Binder design against the PC4 C-terminal domain protein of Bradyrhizobium

A phenylalanine in a loop near the target's N-terminus is the one large hydrocarbon ring in a site otherwise built mostly from aliphatic helical surfaces, an acidic loop and a strand. The target is a Bradyrhizobium protein containing a transcriptional coactivator p15 (PC4) C-terminal domain, and the binder is an 86-residue helical miniprotein. All structures and binding effects here are computed, not measured, and may be mistaken.

Target sequence: MTEPARFNSRRARQAIRKGDLNNHPDIALAIGLATHSDDPLAEEIVVAQFWKGRQRNNHVRVTLKRFEGRPIVDVRQHFVTTDGRSQPTTRGVALSLNRLPDLLKAVEKAYAKALELDLIEVAS

Starting binder: MLSEEEMIRAQLLLFPGLDYDRPDEEIIEEIRRRAREIGLSDEEINIFVSFYLHHARGFIGGSLRARVILFRAYYRKALERLEREQ

The two are predicted to dock like this:
């Protein structure tokens, strides 16, 4: 694991307060693209990601994206390649965003039942 | 209090280099430390901590553009709630 780069507070303060992004061209581009697009799903949005197991070679990814023009939520197992890139697998489900409230209620029920049956511990 | 544009820039500048393999508590403390070094108020810092908790490691795998979109939507709804509660 690469150690985090040392945080340069003076440079960050200038970029935040004055909008001087000369040292952060990727940030400047990202803000410009986000400002000029009316479609928030022009690119997919990774909403959440967590390791499937202890070995950290697979994770579950939750994304919002368009498929054939339609907005969907995708919950899917991804494999991490040897060079660190995340690749989707065939193991997952994609639903129209219209069904996301149903999925949320179902997962909440599963969580509540798991707690009632003492199958998981409350982390807090 | 920072403007929306400043908050968006701050969000993108405070999070790089965080070690997402560490417990959330350690990540949150580093976010707070960085925010204090640049002079943010406790209210501003709490917004970033809350945003991190709502999105939990969701920055992994996403584009910087997506992070702008998510944060802006989150921030605007938080402001709307505060205005209603006046």
């Amino acid at each position: 694991m690469t150690e985090p780069a040392r945080f340069n507070s003076r440079r960050a303060r200038q970029a935040i307060r004055k909008g001087d992004l000369n040292n952060h061209p990727d940030i400047a581009l990202a803000i410009g693209l986000a400002t000029h697009s009316d479609d928030p799903l022009a690119e997919e949005i990774v909403v959440a990601q967590f390791w499937k197991g202890r070995q950290r070679n697979n994770h579950v990814r939750v994304t919002l994206k368009r498929f054939e023009g339609r907005p969907i939520v995708d919950v899917r197992q991804h494999f991490v390649t040897t060079d660190g890139r995340s690749q989707p697998t065939t193991r997952g489900v994609a639903l129209s965003l219209n069904r996301l409230p149903d999925l949320l209620k179902a997962v909440e029920k599963a969580y509540a039942k798991a707690l009632e049956l003492d199958l998981i511990e409350v982390a807090s | 209090m920072l403007s929306e544009e400043e908050m968006i820039r701050a969000q993108l500048l405070l999070f790089p280099g965080l070690d997402y393999d560490r417990p959330d508590e350690e990540i949150i403390e580093e976010i707070r430390r960085r925010a204090r070094e640049i002079g943010l108020s406790d209210e501003e810092i709490n917004i970033f901590v809350s945003f991190y908790l709502h999105h939990a490691r969701g920055f992994i795998g996403g584009s910087l553009r997506a992070r702008v979109i998510l944060f802006r939507a989150y921030y605007r709804k938080a402001l709307e709630r505060l205005e209603r509660e006046q």

At the start, binder helix 1 lies against the target's Ile16, Ile27 and Ile31, helix 2 meets its Phe7, and helix 4 runs from its Asp26 to Pro40. Every mutation is in the binder, and each variant is made from and compared with the baseline, the best design so far.

After Phe59Leu, the predicted affinity for the target is lower, and the baseline stays. Phe59, in helix 3, has no steady target contact, yet the leucine variant cannot be placed with confidence. The contacts do not explain this, though the ring may help support the binder's own fold.

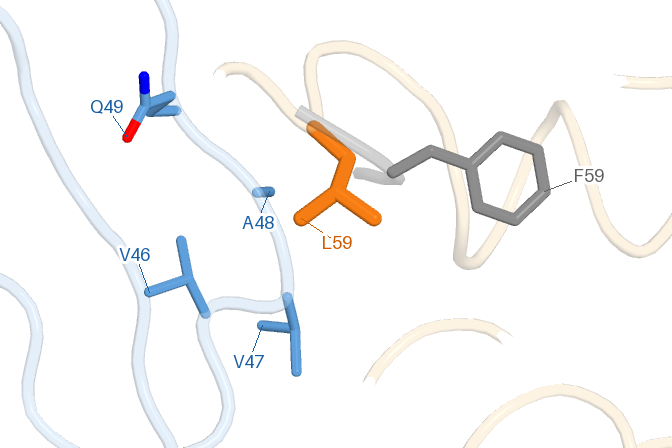
Phe59Leu near target Val46 to Gln49, with the old side chain in gray, the new one in orange and target residues in blue. Each close-up shows one of several predicted models, with close polar atoms joined by dashes; some don't hold up in repeat predictions, and the text doesn't count them.

Leu12Ala/Pro16Tyr/Glu80Ala is predicted to stabilize the complex, and all three enter the baseline. Where the loop proline had no lasting contact, Tyr16 lies against the target's His24, Asp26 and Ile27 and hydrogen-bonds to Asp26. A ring with a hydroxyl plausibly suits this partly greasy, partly charged patch. Ala12 in helix 1 keeps target Ile27 but gives up Ile31, and position 80 in helix 4 stays off the interface. The tyrosine is an appealing explanation, but its effect is not isolated.

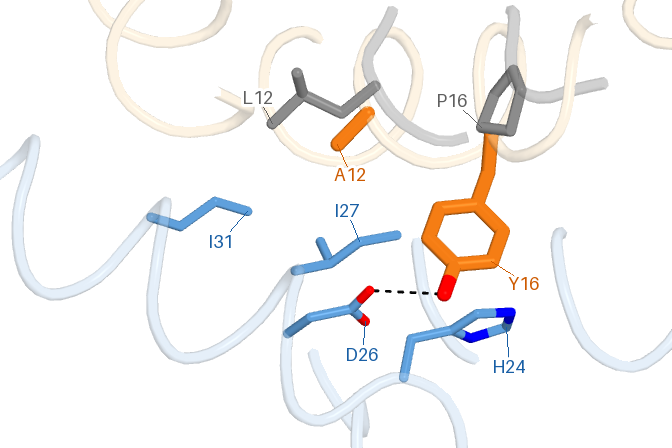
Pro16Tyr and Leu12Ala with target His24, Asp26, Ile27 and Ile31.

With Gly62Gln, the binder may well bind about as before in the model, so the glycine stays. Glutamine reaches from the loop before helix 4 to hydrogen-bond with the backbone of target Val46, which glycine did not steadily touch. Binder Arg65 also gains a salt bridge to target Glu43. These polar gains may only repay the cost of displacing water.

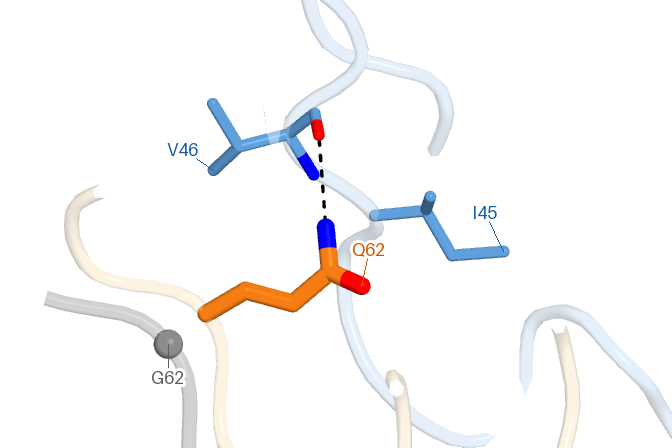
Gly62Gln beside target Ile45 and Val46.

If Leu64Ala/Val68Tyr is tested, it is expected to come out behind the baseline, and it is not kept. In helix 4, Leu64 rests on target Asp26 and Val68 on target Ile31 and Ala34. The variant has no reliable docked arrangement. Alanine may leave a gap, or tyrosine may be too large for a close approach between helices.

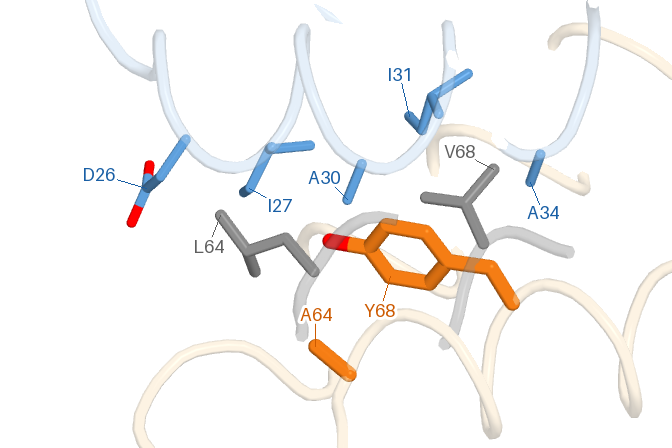
Val68Tyr and Leu64Ala facing target Asp26, Ile27, Ala30, Ile31 and Ala34.

The Arg72Lys/Ala73Tyr pair boosts predicted affinity and joins the baseline. Both sit in helix 4. Arg72 hydrogen-bonded to the backbone of target Ala34; lysine keeps that bond and adds one to the Ser37 backbone and a salt bridge to Asp38. Tyr73 covers target Pro40, which alanine did not reach. An amine suits the exposed carbonyls at a helix end, and aromatic rings pack well on proline, so either mutation could contribute.

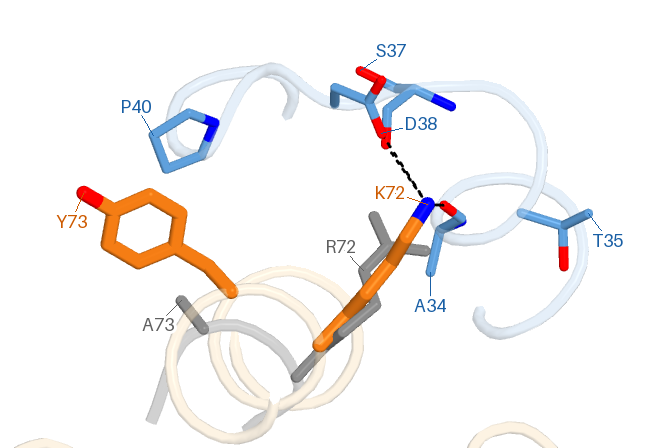
Arg72Lys and Ala73Tyr with target Ala34, Ser37, Asp38 and Pro40.

After Leu70Gln, the computed affinity is higher, and the glutamine is carried forward. This helix 4 position touches target Ile45 both before and after, while binder Leu14 loses target Phe7, so the contacts offer no clear reason. Perhaps glutamine keeps enough reach for Ile45 while presenting a polar tip to water.

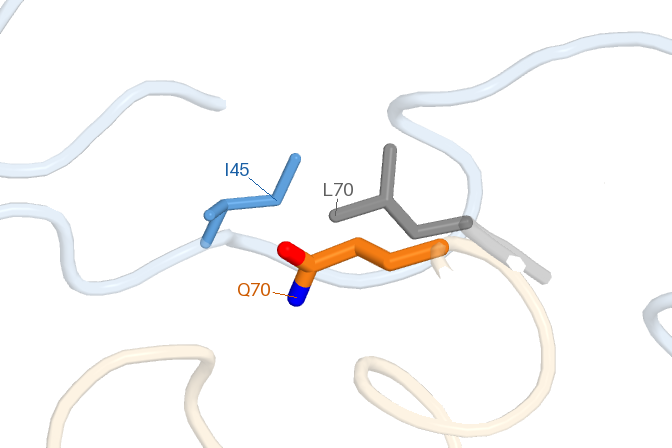
Leu70Gln next to target Ile45.

Leu64Lys/Gln70Ile is predicted to destabilize the complex greatly and is dropped. Lys64 forms a salt bridge with target Asp26 but loses leucine's contact with Ile27, and binder Tyr16 no longer touches or bonds to Asp26. Ile70 loses target Ile45. The lysine may be competing with the tyrosine for one carboxylate, in which case the new ion pair costs existing interactions.

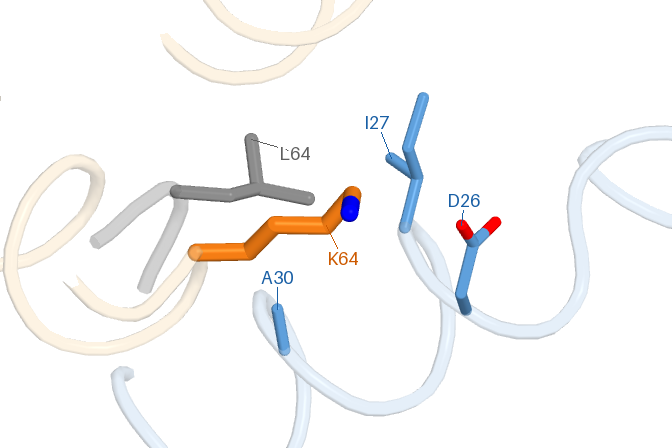
Leu64Lys with target Asp26, Ile27 and Ala30.

With Ile38Asp/Gly62Ile, the binder is expected to bind far less avidly, and the baseline stands. Ile38 in helix 2 lay against the target's Phe7, Ser9 and Arg13, whereas aspartate only grazes Arg13. Ile62 loses even glycine's faint touch on target Val46. The binder shifts, and its Leu2 and Glu6 come away from target Ile16. A carboxylate is probably a poor partner for the phenyl ring, although the branched residue could also strain the loop.

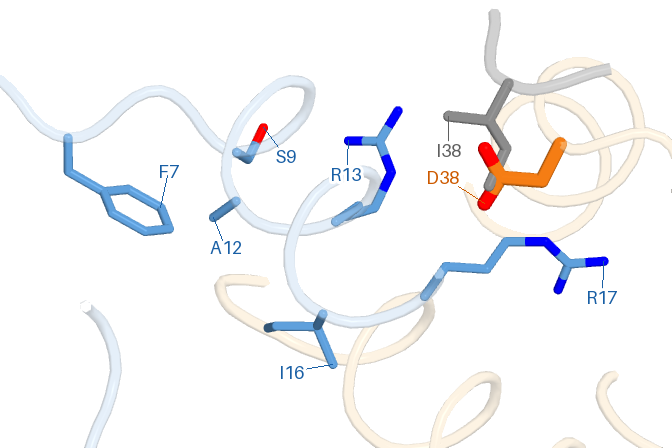
Ile38Asp among target Phe7, Ser9, Arg13 and Ile16.

Put to the test, Leu64Met/Lys72Val should trail the baseline according to the prediction, so neither is adopted. Methionine preserves leucine's contacts with target Asp26 and Ile27 and adds Ala30. Valine touches target Ala34 but cannot make lysine's bonds to the Ala34 and Ser37 backbone or its salt bridge to Asp38. That polar loss seems the likelier cause.

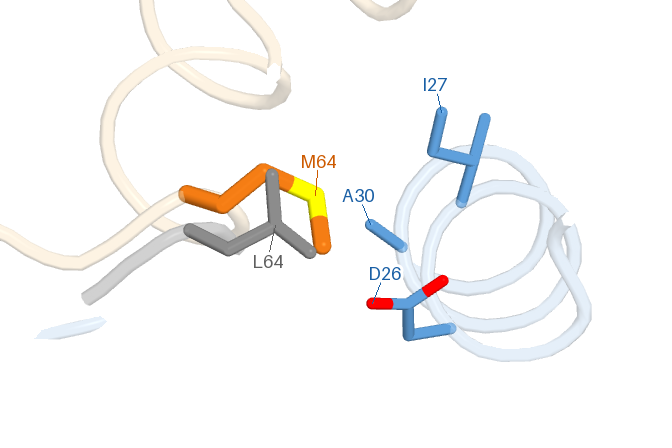
Leu64Met against target Asp26, Ile27 and Ala30.

The Ala12Leu/Gln70Asn pair severely compromises predicted affinity and is set aside. Restoring leucine regains target Ile31 alongside Ile27, but binder Arg9 loses Ile31, and binder Lys72 loses its bond to the target's Ala34 backbone. Asparagine, a methylene shorter than glutamine, no longer reaches target Ile45. As with isoleucine at 70, insufficient reach may matter, but neither substitution is seen alone.

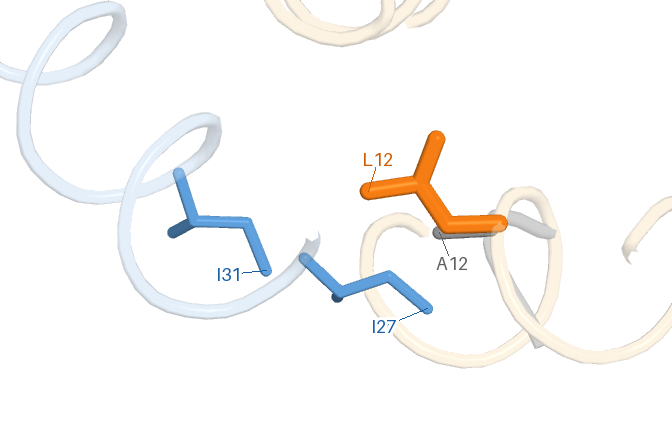
Ala12Leu with target Ile27 and Ile31.

After Leu13Phe/Arg34Lys/Arg65Phe, the predicted affinity is much lower, and the baseline is unchanged. Leu13 in helix 1 nestles among the target's Ala15, Ile16, His24 and Ile27, and Arg34 in helix 2 lies on its Phe7. Arg65 in helix 4 runs along target Ala30 and Leu33 and pairs with Glu43. The variant yields no trustworthy complex. Phenylalanine could crowd the first site and cannot supply the charge at the third, while lysine lacks arginine's flat group for lying on a ring.

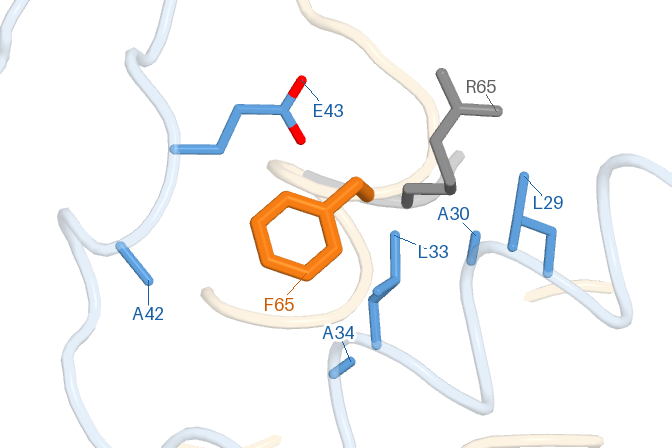
Arg65Phe near target Ala30, Leu33, Ala34 and Glu43.

Arg33Leu/Phe59Tyr/Ile69Lys strongly destabilizes the modelled complex and is not retained. Arg33 in helix 2 only brushes target Phe7, Phe59 by now touches target Gln49, and Ile69 in helix 4 sits against target Ala34, Pro40 and Glu43. With no dependable placement for the variant, the cause is uncertain. Lysine might bury a charge at a largely nonpolar spot, despite the nearby acids.

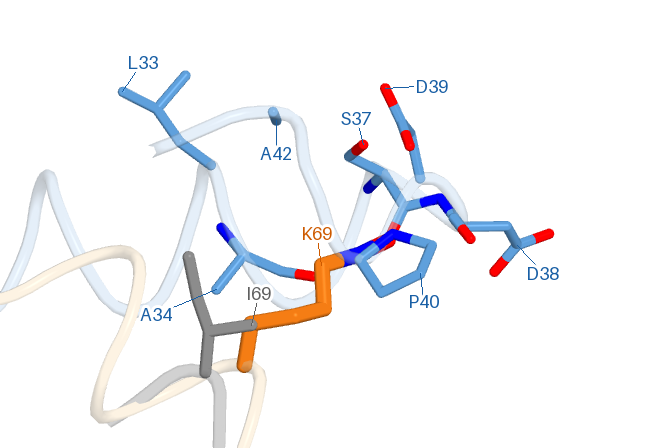
Ile69Lys with target Leu33, Ala34, Asp39 and Pro40.

With Arg57Ser/Gly62Gln, the binder is predicted to bind more avidly, and both mutations go into the baseline. Arg57 in helix 3 had no stable contact, but serine hydrogen-bonds to the backbone of target Val47 and touches Ala48. Binder Gly58 gains a backbone-to-backbone bond with Val47, while Phe59 leaves target Gln49. Gln62 now bonds to the backbone of target Glu44 and Val46 and lies against Ile45 and Val46. Gly62Gln alone was about neutral in an earlier baseline, which suggests that the small serine lets this segment settle against the strand, though the intervening mutations could also matter.

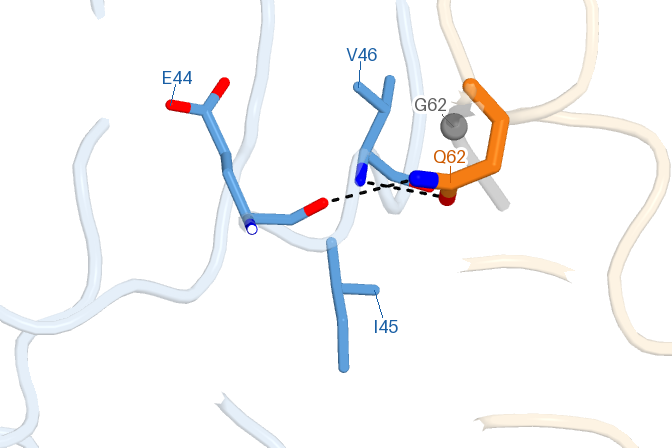
Gly62Gln along target Glu44, Ile45 and Val46.

If Asp19Val/Ile38Val/Gln70Glu is tested, it is expected to fall far behind the baseline, and it goes no further. Asp19 is a loop residue off the interface, Ile38 touches target Phe7 and Ser9, and Gln70 touches target Ile45. The variant's position on the target is unresolved. Valine shortens the reach toward Phe7, and glutamate brings negative charge toward an acidic region; either could hurt, as could altering the loop.

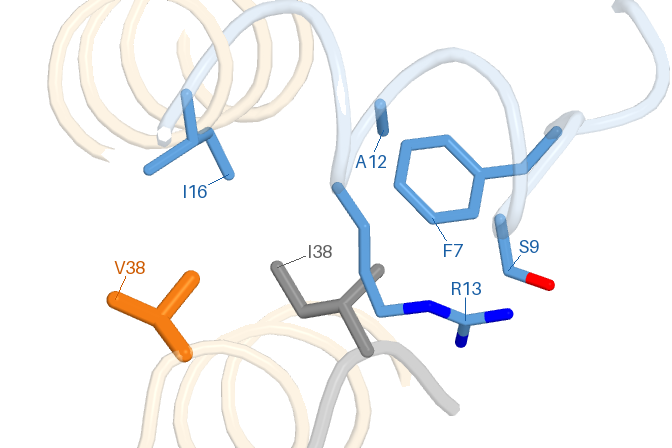
Ile38Val, laid onto the baseline's pose, with target Phe7, Ser9 and Arg13.

The Arg34Leu/Gln62Tyr pair sharply compromises computed affinity and is discarded. No convincing complex emerges. The mutations remove the arginine that lies on target Phe7 and the amide that bonds to the target's Glu44 and Val46 backbone. A rigid tyrosine probably cannot copy that bonding geometry, but its share of the loss is unknown.

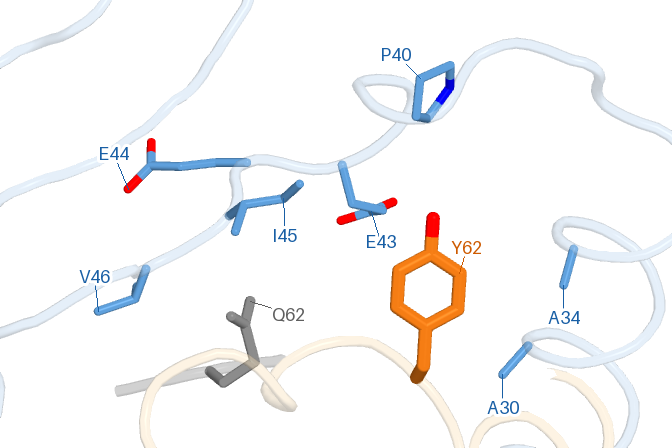
Gln62Tyr, laid onto the baseline's pose, near target Glu43 to Val46.

After Arg9Lys/Glu37Tyr/Ile69Leu, the modelled affinity is lower, and the baseline holds. In helix 1, Lys9 still touches target Ile16 and Ile31 but lacks arginine's hydrogen bonds to the Ala15 and Ile16 backbone. In helix 2, Tyr37 loses the bond that the binder's backbone made to target Arg13. Leu69 keeps target Ala34 and Pro40 but lets go of Leu33 and Glu43. Each mutation sheds something, and even the conservative swaps appear to alter the fit.

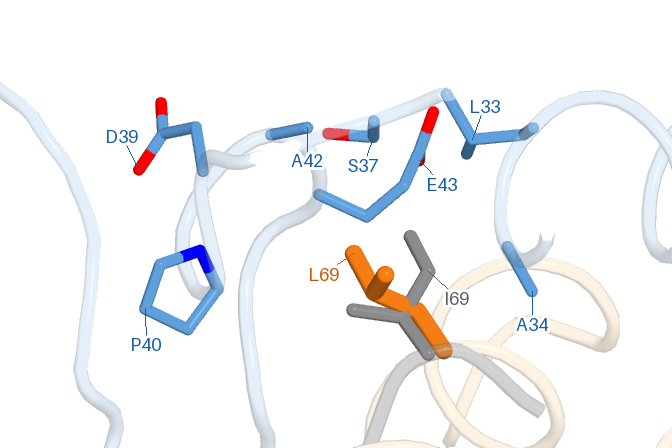
Ile69Leu with target Leu33, Ala34, Pro40 and Glu43.

Glu37Thr/Ile69Phe is predicted to destabilize the complex substantially and is left out. Thr37 preserves the backbone bond to target Arg13. Phe69 keeps target Ala34 and Pro40 but trades Leu33 and Glu43 for Ser37 and Asp39. Binder Gln62 meanwhile loses its Glu44 bond and Ile45 contact on the target, and Val68 loses target Ala30. The larger ring may be nudging helix 4 out of place, though threonine's lower helix propensity could contribute.

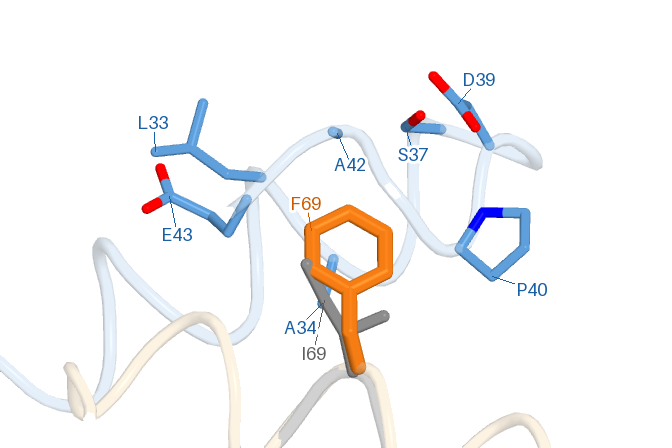
Ile69Phe with target Leu33, Ala34, Ser37, Asp39 and Pro40.

With Ala12Glu/Lys72Tyr, the binder may well bind far less avidly, by prediction, and the baseline remains. The variant cannot be docked with any certainty. Glutamate puts a charge where alanine touched target Ile27, and tyrosine removes the amine that bonded to the target's Ala34 and Ser37 backbone. Both look like chemical mismatches, and their effects cannot be separated.

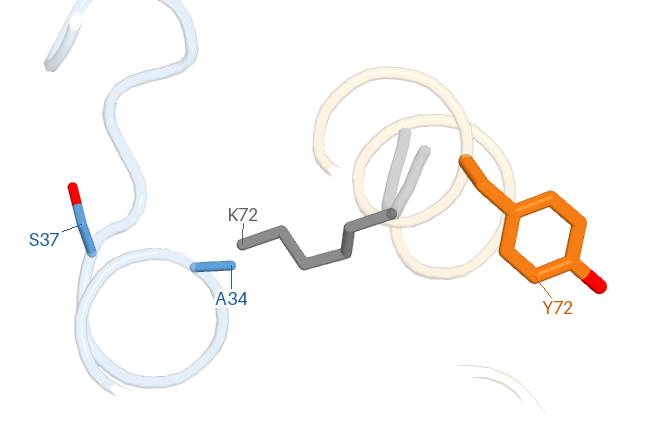
Lys72Tyr, laid onto the baseline's pose, beside target Ala34 and Ser37.

The best design overall carries Leu12Ala/Pro16Tyr/Arg57Ser/Gly62Gln/Leu70Gln/Arg72Lys/Ala73Tyr/Glu80Ala. It is predicted to bind far better than the starting binder, with a confidently modelled interface.

Final binder: MLSEEEMIRAQALLFYGLDYDRPDEEIIEEIRRRAREIGLSDEEINIFVSFYLHHASGFIGQSLRARVIQFKYYYRKALARLEREQ

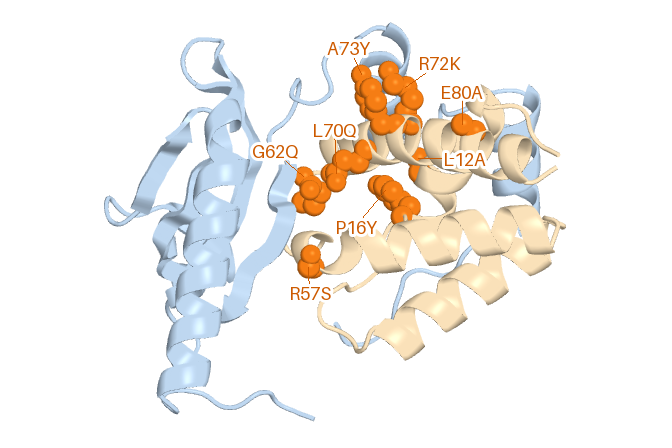
The whole final complex, with the target in pale blue, the binder in pale orange and side chains that differ from the start as orange spheres.

The predictions favor a close-fitting nonpolar center with hydrogen bonds around it, although most positions were changed only in combination. On the target's Ile16, Ile27, Ala30, Ile31 and Ala34 surface, they favor modest aliphatic side chains: binder Ala12, Leu13, Leu64 and Val68, with Ile69 extending to target Pro40. Target Phe7 is served by binder Leu14, Arg34 and Ile38. Tyrosines fit at the margins, binder Tyr16 at target His24 and Asp26 and binder Tyr73 on target Pro40.

The favored polar contacts are largely to the target's backbone: binder Arg9 to Ala15 and Ile16, Lys72 to Ala34 and Ser37, and Ser57, Gly58 and Gln62 to the stretch from Glu44 to Val47. Binder Arg65 supplies a positive charge for target Glu43, and glutamine is preferred at 70, beside target Ile45.

The predictions argue against charges at binder positions 12, 38, 64 and 69, aromatic rings at 13, 62, 65, 68 and 69, shorter side chains at 70, and removing the hydrogen-bond donors of Arg9 or Lys72. They also favor keeping Phe59, although it makes no steady target contact in the final design.